The target is the ribosomal silencing factor RsfS from Eubacteriales.

Target sequence: MELNDRQIVELACKTLAEKKAVDIKIIEVVGMTDITDYFIVCSGRSMPQVKALCENLEEKMEENGVFARRKEGAETGRWIVIDYLNVVVHIFHHETREFYQLDKLWNNGNNVVDYGE

Starting antibody Fv, numbered sequentially along each chain: VH: EVQLVQSGPELKKPGASVKVSCKASGYTSEFGFINWVRQAPGQGLEWMGWIIAANYKPTYADDFKGRFVFSLDTSVSTAYLQISSLKAEDTAVYYCERVFPYPNWGQGTLVTVSS VL: DIQVTQSPSSLSASVGDRVTITCITSTDEDSPVNWYQQKPGKVPKLLISGARLLEPGVPSRFSGSGSGTDFTLTISSLQPEDVATYYCLQNGSLRRTFGQGTKVEIK

Predicted structure:
Amino acid sequence: MELNDRQIVELACKTLAEKKAVDIKIIEVVGMTDITDYFIVCSGRSMPQVKALCENLEEKMEENGVFARRKEGAETGRWIVIDYLNVVVHIFHHETREFYQLDKLWNNGNNVVDYGE
Amino acid sequence: EVQLVQSGPELKKPGASVKVSCKASGYTSEFGFINWVRQAPGQGLEWMGWIIAANYKPTYADDFKGRFVFSLDTSVSTAYLQISSLKAEDTAVYYCERVFPYPNWGQGTLVTVSS
Amino acid sequence: DIQVTQSPSSLSASVGDRVTITCITSTDEDSPVNWYQQKPGKVPKLLISGARLLEPGVPSRFSGSGSGTDFTLTISSLQPEDVATYYCLQNGSLRRTFGQGTKVEIK
């Protein structure tokens, strides 16, 4: 069975939370960009944890038949992007996230949800 | 490894226009932004604004609203800075900076405006 | 307008000296600062992101600290290759602001 976009978001967020990702946010970006429908934004506390979050997420998604179209920045441990078509996951080192404030940049006032609140 | 290549130096008269290019060699990401930074001779760095790759939306610093236009052409992996109605005080080195996946800077483009 | 103020504007120190550069921001609602190094005749290079994160390949004698509106770049033992102008940069939701720079020289 194929997962729909909301199921993909839930699987990704659940996996990231189980692996101790910090401050997981879901941002609906329909109408703000053509590249995707959802961003998921989260943090790791260290560069190794950021890389591990990416590896664990990919493993879990693949076990469920969901494959990334592309992955960028995986070697950095600072800012990794995993493109699941209508869902794009941003995994940051917490200091890099704090500097760029991506979730504030894409916030329109009612399109951001904290996961696990 | 920095692989942003900017167009060559420009000598212009007041009132002319210039278009500076900033080409990424190889792959270009949709998930970051391109900053433009000015440095007048002997002066510090001055942030001019950015353009967001995901929606092509520019943001300009207050001093750069008007005569300065940022654009992207993703088919050739190139960002552009256009300056119209050039003034002598526009003489500077203009840098592009890409922050994702790695922060890197173009080599700078000297624009000289003199009569 | 948002202001980011560095001090000192220039300094001269001996090899081996501890050097401290400060960056004061006008608002604590924006990000911590990044620190950039620009050696003479070269393009700027990111040294420290988000106040504290040392970039790969940057010598460990560089460190960053601070929070709120007060940030510090420290060079624990100045070396000849550290001659440069140093800039802090604060990111906000609609703007980024460079400090005016601190020129570091060897006596």

Every structure and every effect on binding described here comes from computation, not from experiment.

The first trial combines heavy-chain Y102H with light-chain S31R and P32H. The tyrosine hydrogen-bonds to target E75 and packs against T76, while the serine and proline touch target F99 and E98, respectively. The result is a predicted loss. R31 forms salt bridges with target E95 and E98, and H32 hydrogen-bonds to E98 and Q101, but these may not repay the contacts that H102 gives up with E75 and R31 with F99.

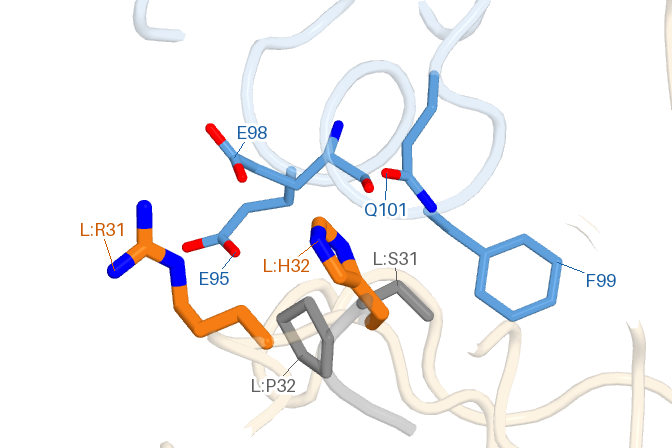
Light-chain P32H and S31R near target E95, E98, F99 and Q101, with old side chains gray, new ones orange and target residues blue. Each close-up shows one of several predicted models, with close polar atoms joined by dashes; the description keeps to bonds found in a majority of the models.

Heavy-chain Y102K and P103R come next, replacing the same CDR-H3 tyrosine and a proline that rests on target R78. The pair is predicted to impair binding. K102 finds no steady partner, and R103 bonds to target Y100 instead. Two new positive charges may be unwelcome so near the target's R78.

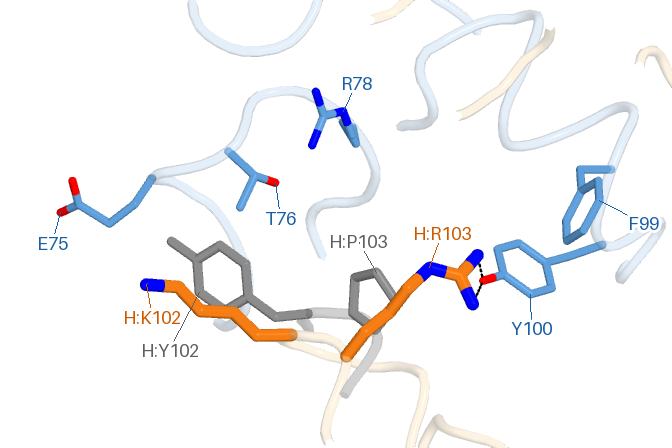
Heavy-chain Y102K and P103R with target E75, T76, R78 and Y100.

Heavy-chain Y102M is then paired with light-chain L53Y. The CDR-L2 leucine packs against target M47 and H93, and its backbone bonds to E95. This design is less likely to bind, by the model. M102 touches target T76 and R78, while Y53 touches only E95, perhaps because a rigid ring fits poorly in the leucine's place.

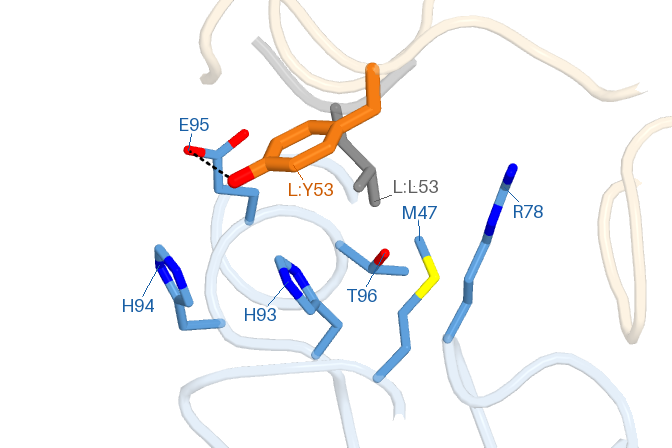
Light-chain L53Y with target M47, H93 and E95.

Heavy-chain N55G removes a CDR-H2 side chain that lies against target W106. The predicted effect is strongly negative. Glycine merely grazes target T33, and heavy-chain Y27 and F31 both lose packing against target E72. The asparagine probably covers the tryptophan and steadies the neighboring loops, which flexible glycine cannot do.

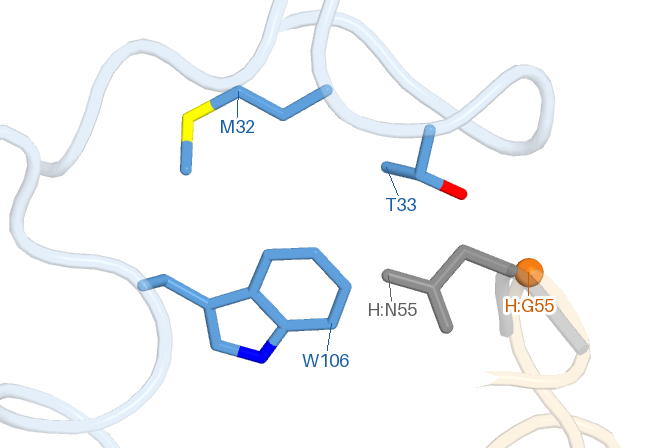
Heavy-chain N55G with target M32, T33 and W106.

Light-chain E29G alters a CDR-L1 glutamate that only brushes target Q101 and K104. Predicted binding is essentially unchanged, and the starting design remains the incumbent. The glycine has no lasting contact, suggesting that this edge position contributes little.

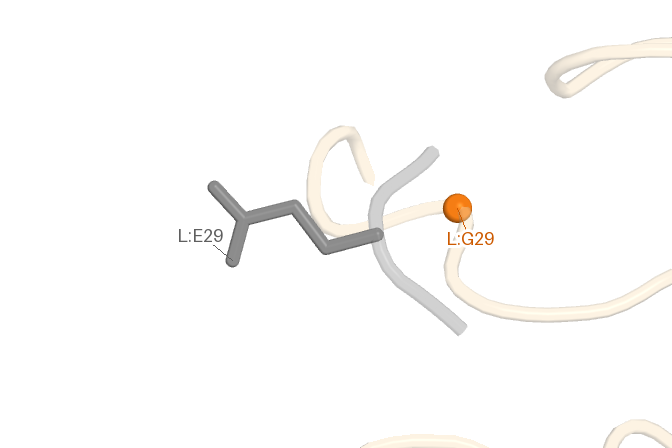
Light-chain E29G, with the old binder laid onto the new pose and no target residue near enough to draw.

In CDR-H1, heavy-chain S29G and F31M are tried together. The serine hydrogen-bonds to target E72, and the phenylalanine nestles among target I35, R70, E72, V81, D83 and V88. A large predicted loss follows. G29 barely reaches target R70, and M31 holds no steady contact. Losing the ring from this partly hydrophobic patch is a likely cause, though the serine's bond disappears too.

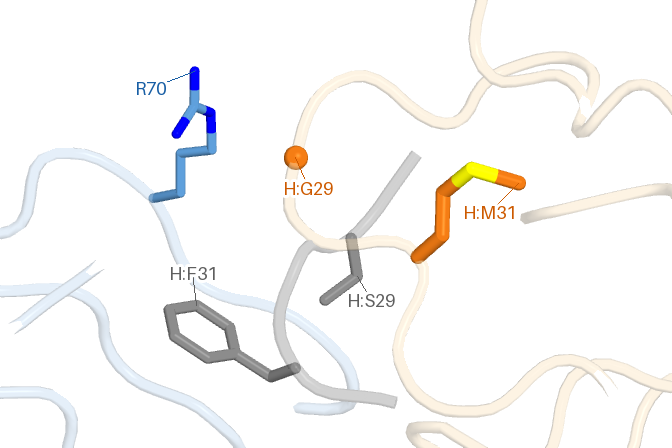
Heavy-chain F31M and S29G near target R70, with the old binder laid onto the new pose.

Heavy-chain F100M arrives with light-chain D30G and S31T. The phenylalanine packs against target E72, W79 and V81, the aspartate skims Q101, and the serine touches F99. The combination is predicted to impair binding severely. M100 keeps target W79 and V81 but trades E72 for H90, and heavy-chain S29 and F31 also lose E72. T31 still touches target F99, while G30 has no partner. The missing ring may matter most, but it is not tested alone.

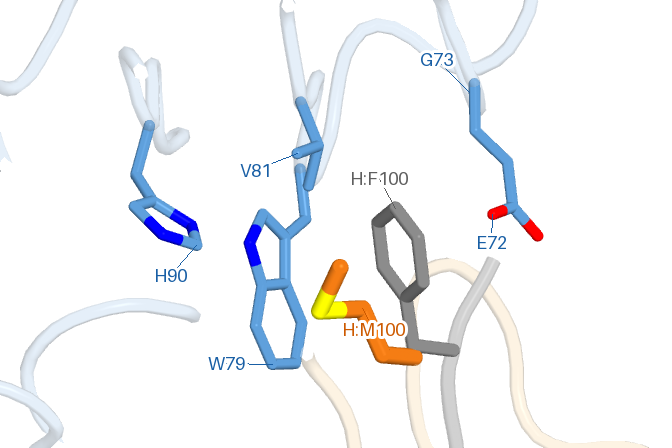
Heavy-chain F100M with target E72, W79, V81 and H90.

Another trial joins heavy-chain F31Y and Y102E with light-chain D30S. The old residues occupy, in turn, the target patch around V81, the site at E75 and T76, and the fringe near Q101. The predicted effect is positive, and this design becomes the incumbent. Y31 retains most of the ring's packing and adds a hydrogen bond to target D83. E102 lies loosely near target T76 and R78, and S30 still just skims Q101. The new bond and an acid near arginine are both plausible contributors.

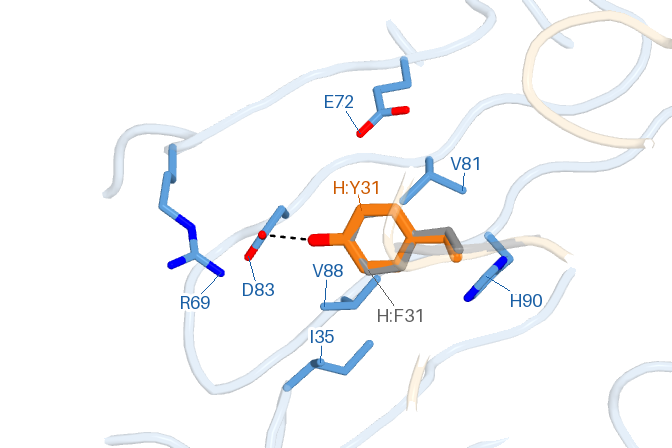
Heavy-chain F31Y with target I35, E72, V81, D83 and V88.

Light-chain E55Q and R96Y replace a glutamate salt-bridged to target R78 and an arginine that, in the incumbent, lies against target Y100. By the model, the design is more likely to bind, so both mutations are kept. Q55 hydrogen-bonds to target R78, whose salt bridge passes to heavy-chain E102, and Y96 packs against target F99. A ring may suit this aromatic surface better than a charge, although the two mutations share the credit.

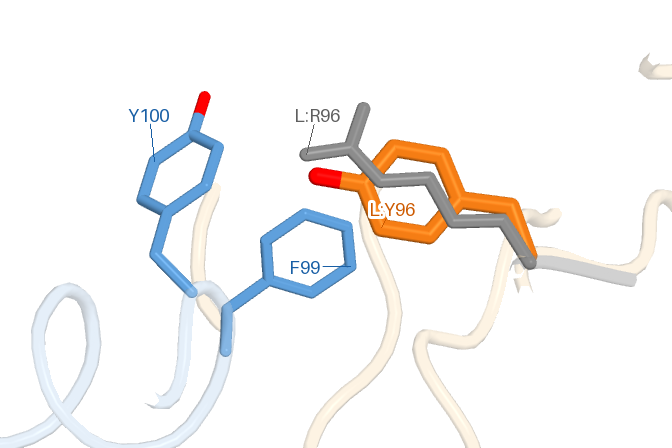
Light-chain R96Y with target F99 and Y100.

Heavy-chain Y31L takes away the tyrosine that bonds to target D83 and packs against I35, V81 and V88. The predicted loss is large. Leucine makes no steady contact, just as methionine made none. Hydrophobicity alone therefore seems insufficient here, and a flat ring is probably needed.

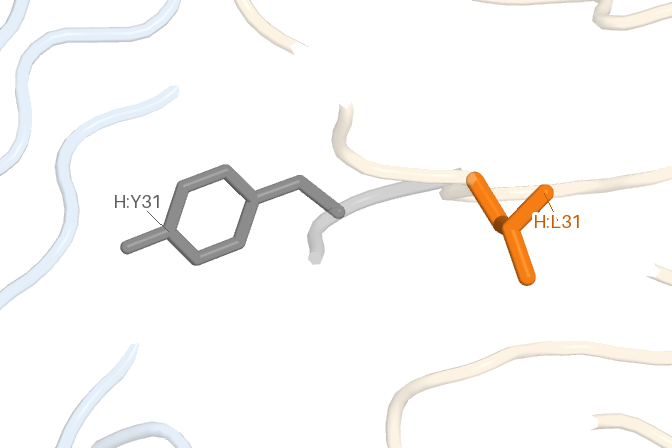
Heavy-chain Y31L, with the old binder laid onto the new pose and no target residue near enough to draw.

Heavy-chain I52L reshapes a side chain resting on target L105 and W106. The predicted effect is about neutral, and the incumbent stays. Leucine keeps L105 but loses W106, so this position appears to tolerate a change in branching.

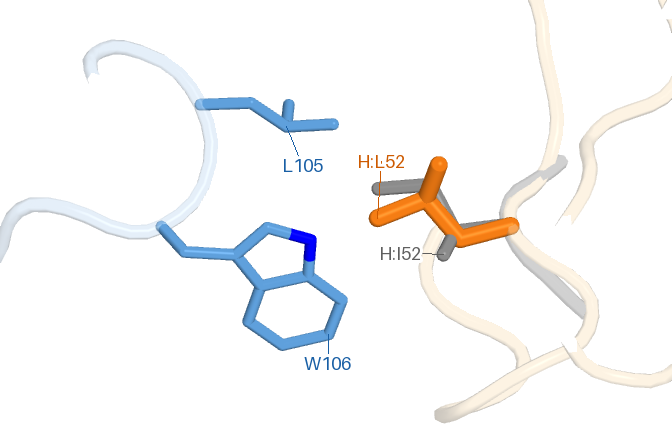
Heavy-chain I52L with target L105 and W106.

Heavy-chain F33W enlarges a ring that now packs against target Y100. It is predicted to improve binding and joins the incumbent. Tryptophan touches both target Y100 and L105, and its broader surface probably fills the space between them better. Being the only mutation, it can take the credit.

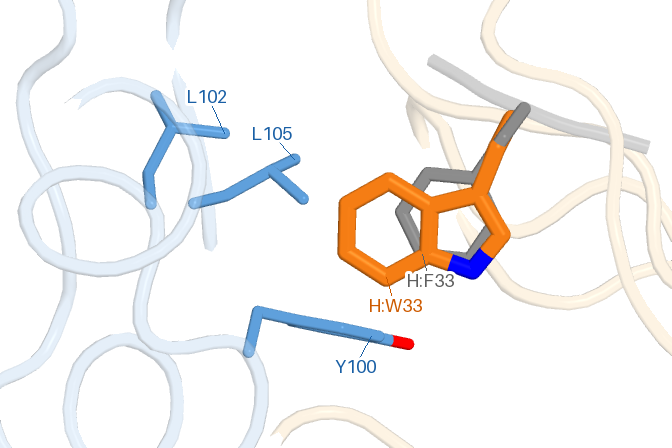
Heavy-chain F33W with target Y100, L102 and L105.

Heavy-chain P103L is combined with light-chain S31I and S49T. The proline and the framework S49 barely reach target Y100 and T96, respectively, while S31 touches F99. There is no clear predicted change, and none is adopted. L103 and T49 remain marginal, I31 shifts to target Q101, and heavy-chain E102 loses its bonds to target T76 and R78. Small gains and losses may cancel.

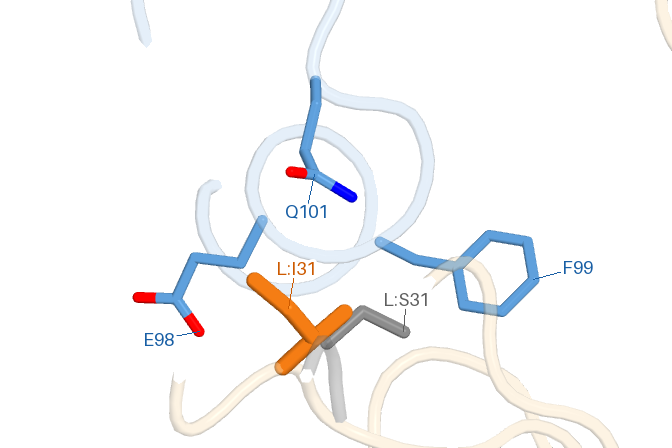
Light-chain S31I with target E98, F99 and Q101.

Heavy-chain W33Y and light-chain N91Q follow. The tryptophan spans target Y100 and L105, and the asparagine packs against F99 and hydrogen-bonds to its backbone, with a further bond to Q101. The model predicts a loss. Y33 misses target L105, and Q91 keeps its packing but neither bond. A smaller ring and an overlong amide could each be responsible.

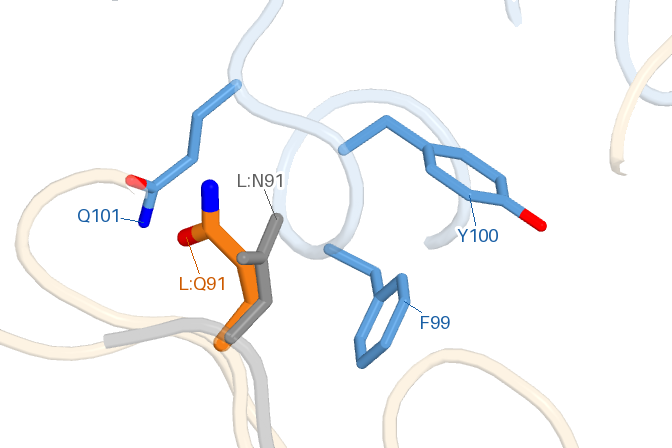
Light-chain N91Q with target F99, Y100 and Q101.

Heavy-chain Y31H and E102D change the ring bonded to target D83 and the acid now bonded to T76 and R78. Predicted binding holds about level, leaving the incumbent in place. H31 still packs against target V81 and V88 but loses I35 and D83, while D102 only grazes its former partners. This suggests that the ring at position 31 matters more than its hydrogen bond, and that the salt bridge is dispensable.

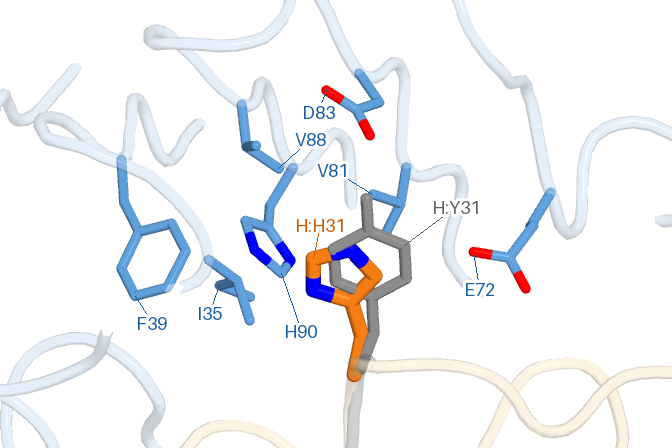
Heavy-chain Y31H with target I35, V81, D83 and V88.

Heavy-chain S29T and P101E replace the serine bonded to target E72 and a proline that lightly touches G73 and W79. The predicted effect is negative. T29 loses the bond, and E101 packs against target G73 and takes over the T76 hydrogen bond from heavy-chain E102. That exchange may add little, while removing proline could loosen the loop.

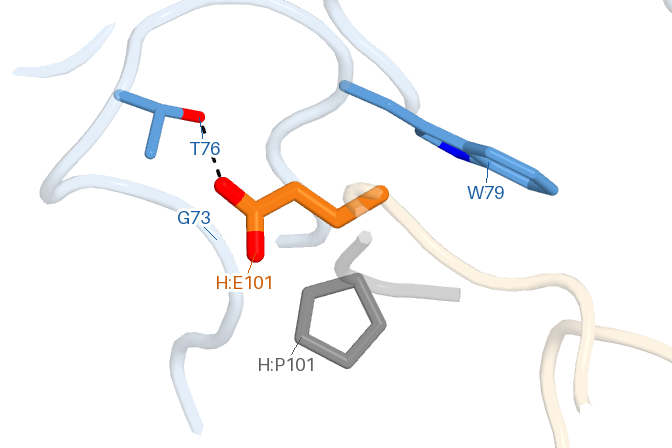
Heavy-chain P101E with target G73, T76 and W79.

The best design carries heavy-chain F31Y, F33W and Y102E and light-chain D30S, E55Q and R96Y. It shows a large predicted gain over the start, with a confidently modelled interface.

Final sequence: VH: EVQLVQSGPELKKPGASVKVSCKASGYTSEYGWINWVRQAPGQGLEWMGWIIAANYKPTYADDFKGRFVFSLDTSVSTAYLQISSLKAEDTAVYYCERVFPEPNWGQGTLVTVSS VL: DIQVTQSPSSLSASVGDRVTITCITSTDESSPVNWYQQKPGKVPKLLISGARLLQPGVPSRFSGSGSGTDFTLTISSLQPEDVATYYCLQNGSLRYTFGQGTKVEIK

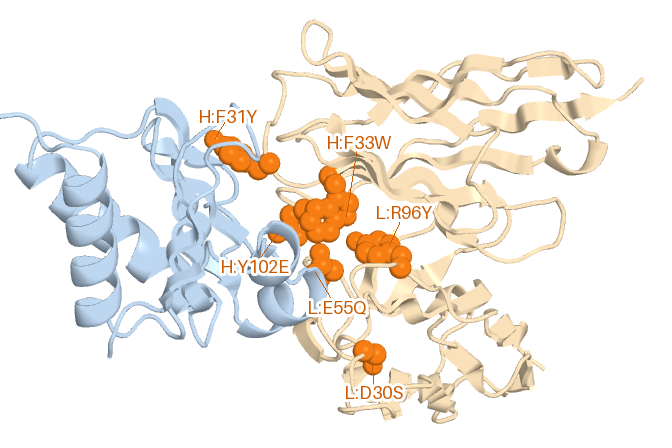
The whole final complex, with the target pale blue, the binder pale orange and side chains that differ from the start as orange spheres.

Against this target, the predictions favor aromatic rings on the hydrophobic patches. Heavy-chain position 31 needs a ring over target V81 and V88, and heavy-chain W33 usefully spans target Y100 and L105. Less directly, they support heavy-chain F100 against target W79 and light-chain Y96 against target F99.

Around these rings, the predictions favor keeping heavy-chain N55 on target W106, heavy-chain S29 bonded to target E72, light-chain N91 bonded to the target's F99 backbone, and light-chain L53 against target M47 and H93. Target R78 appears comfortable with an acid at heavy-chain 102 and glutamine at light-chain 55. They weigh most heavily against a nonaromatic side chain at heavy-chain 31 and glycine at heavy-chain 55, and more tentatively against methionine at heavy-chain 100 and positive charges at heavy-chain 102 and 103.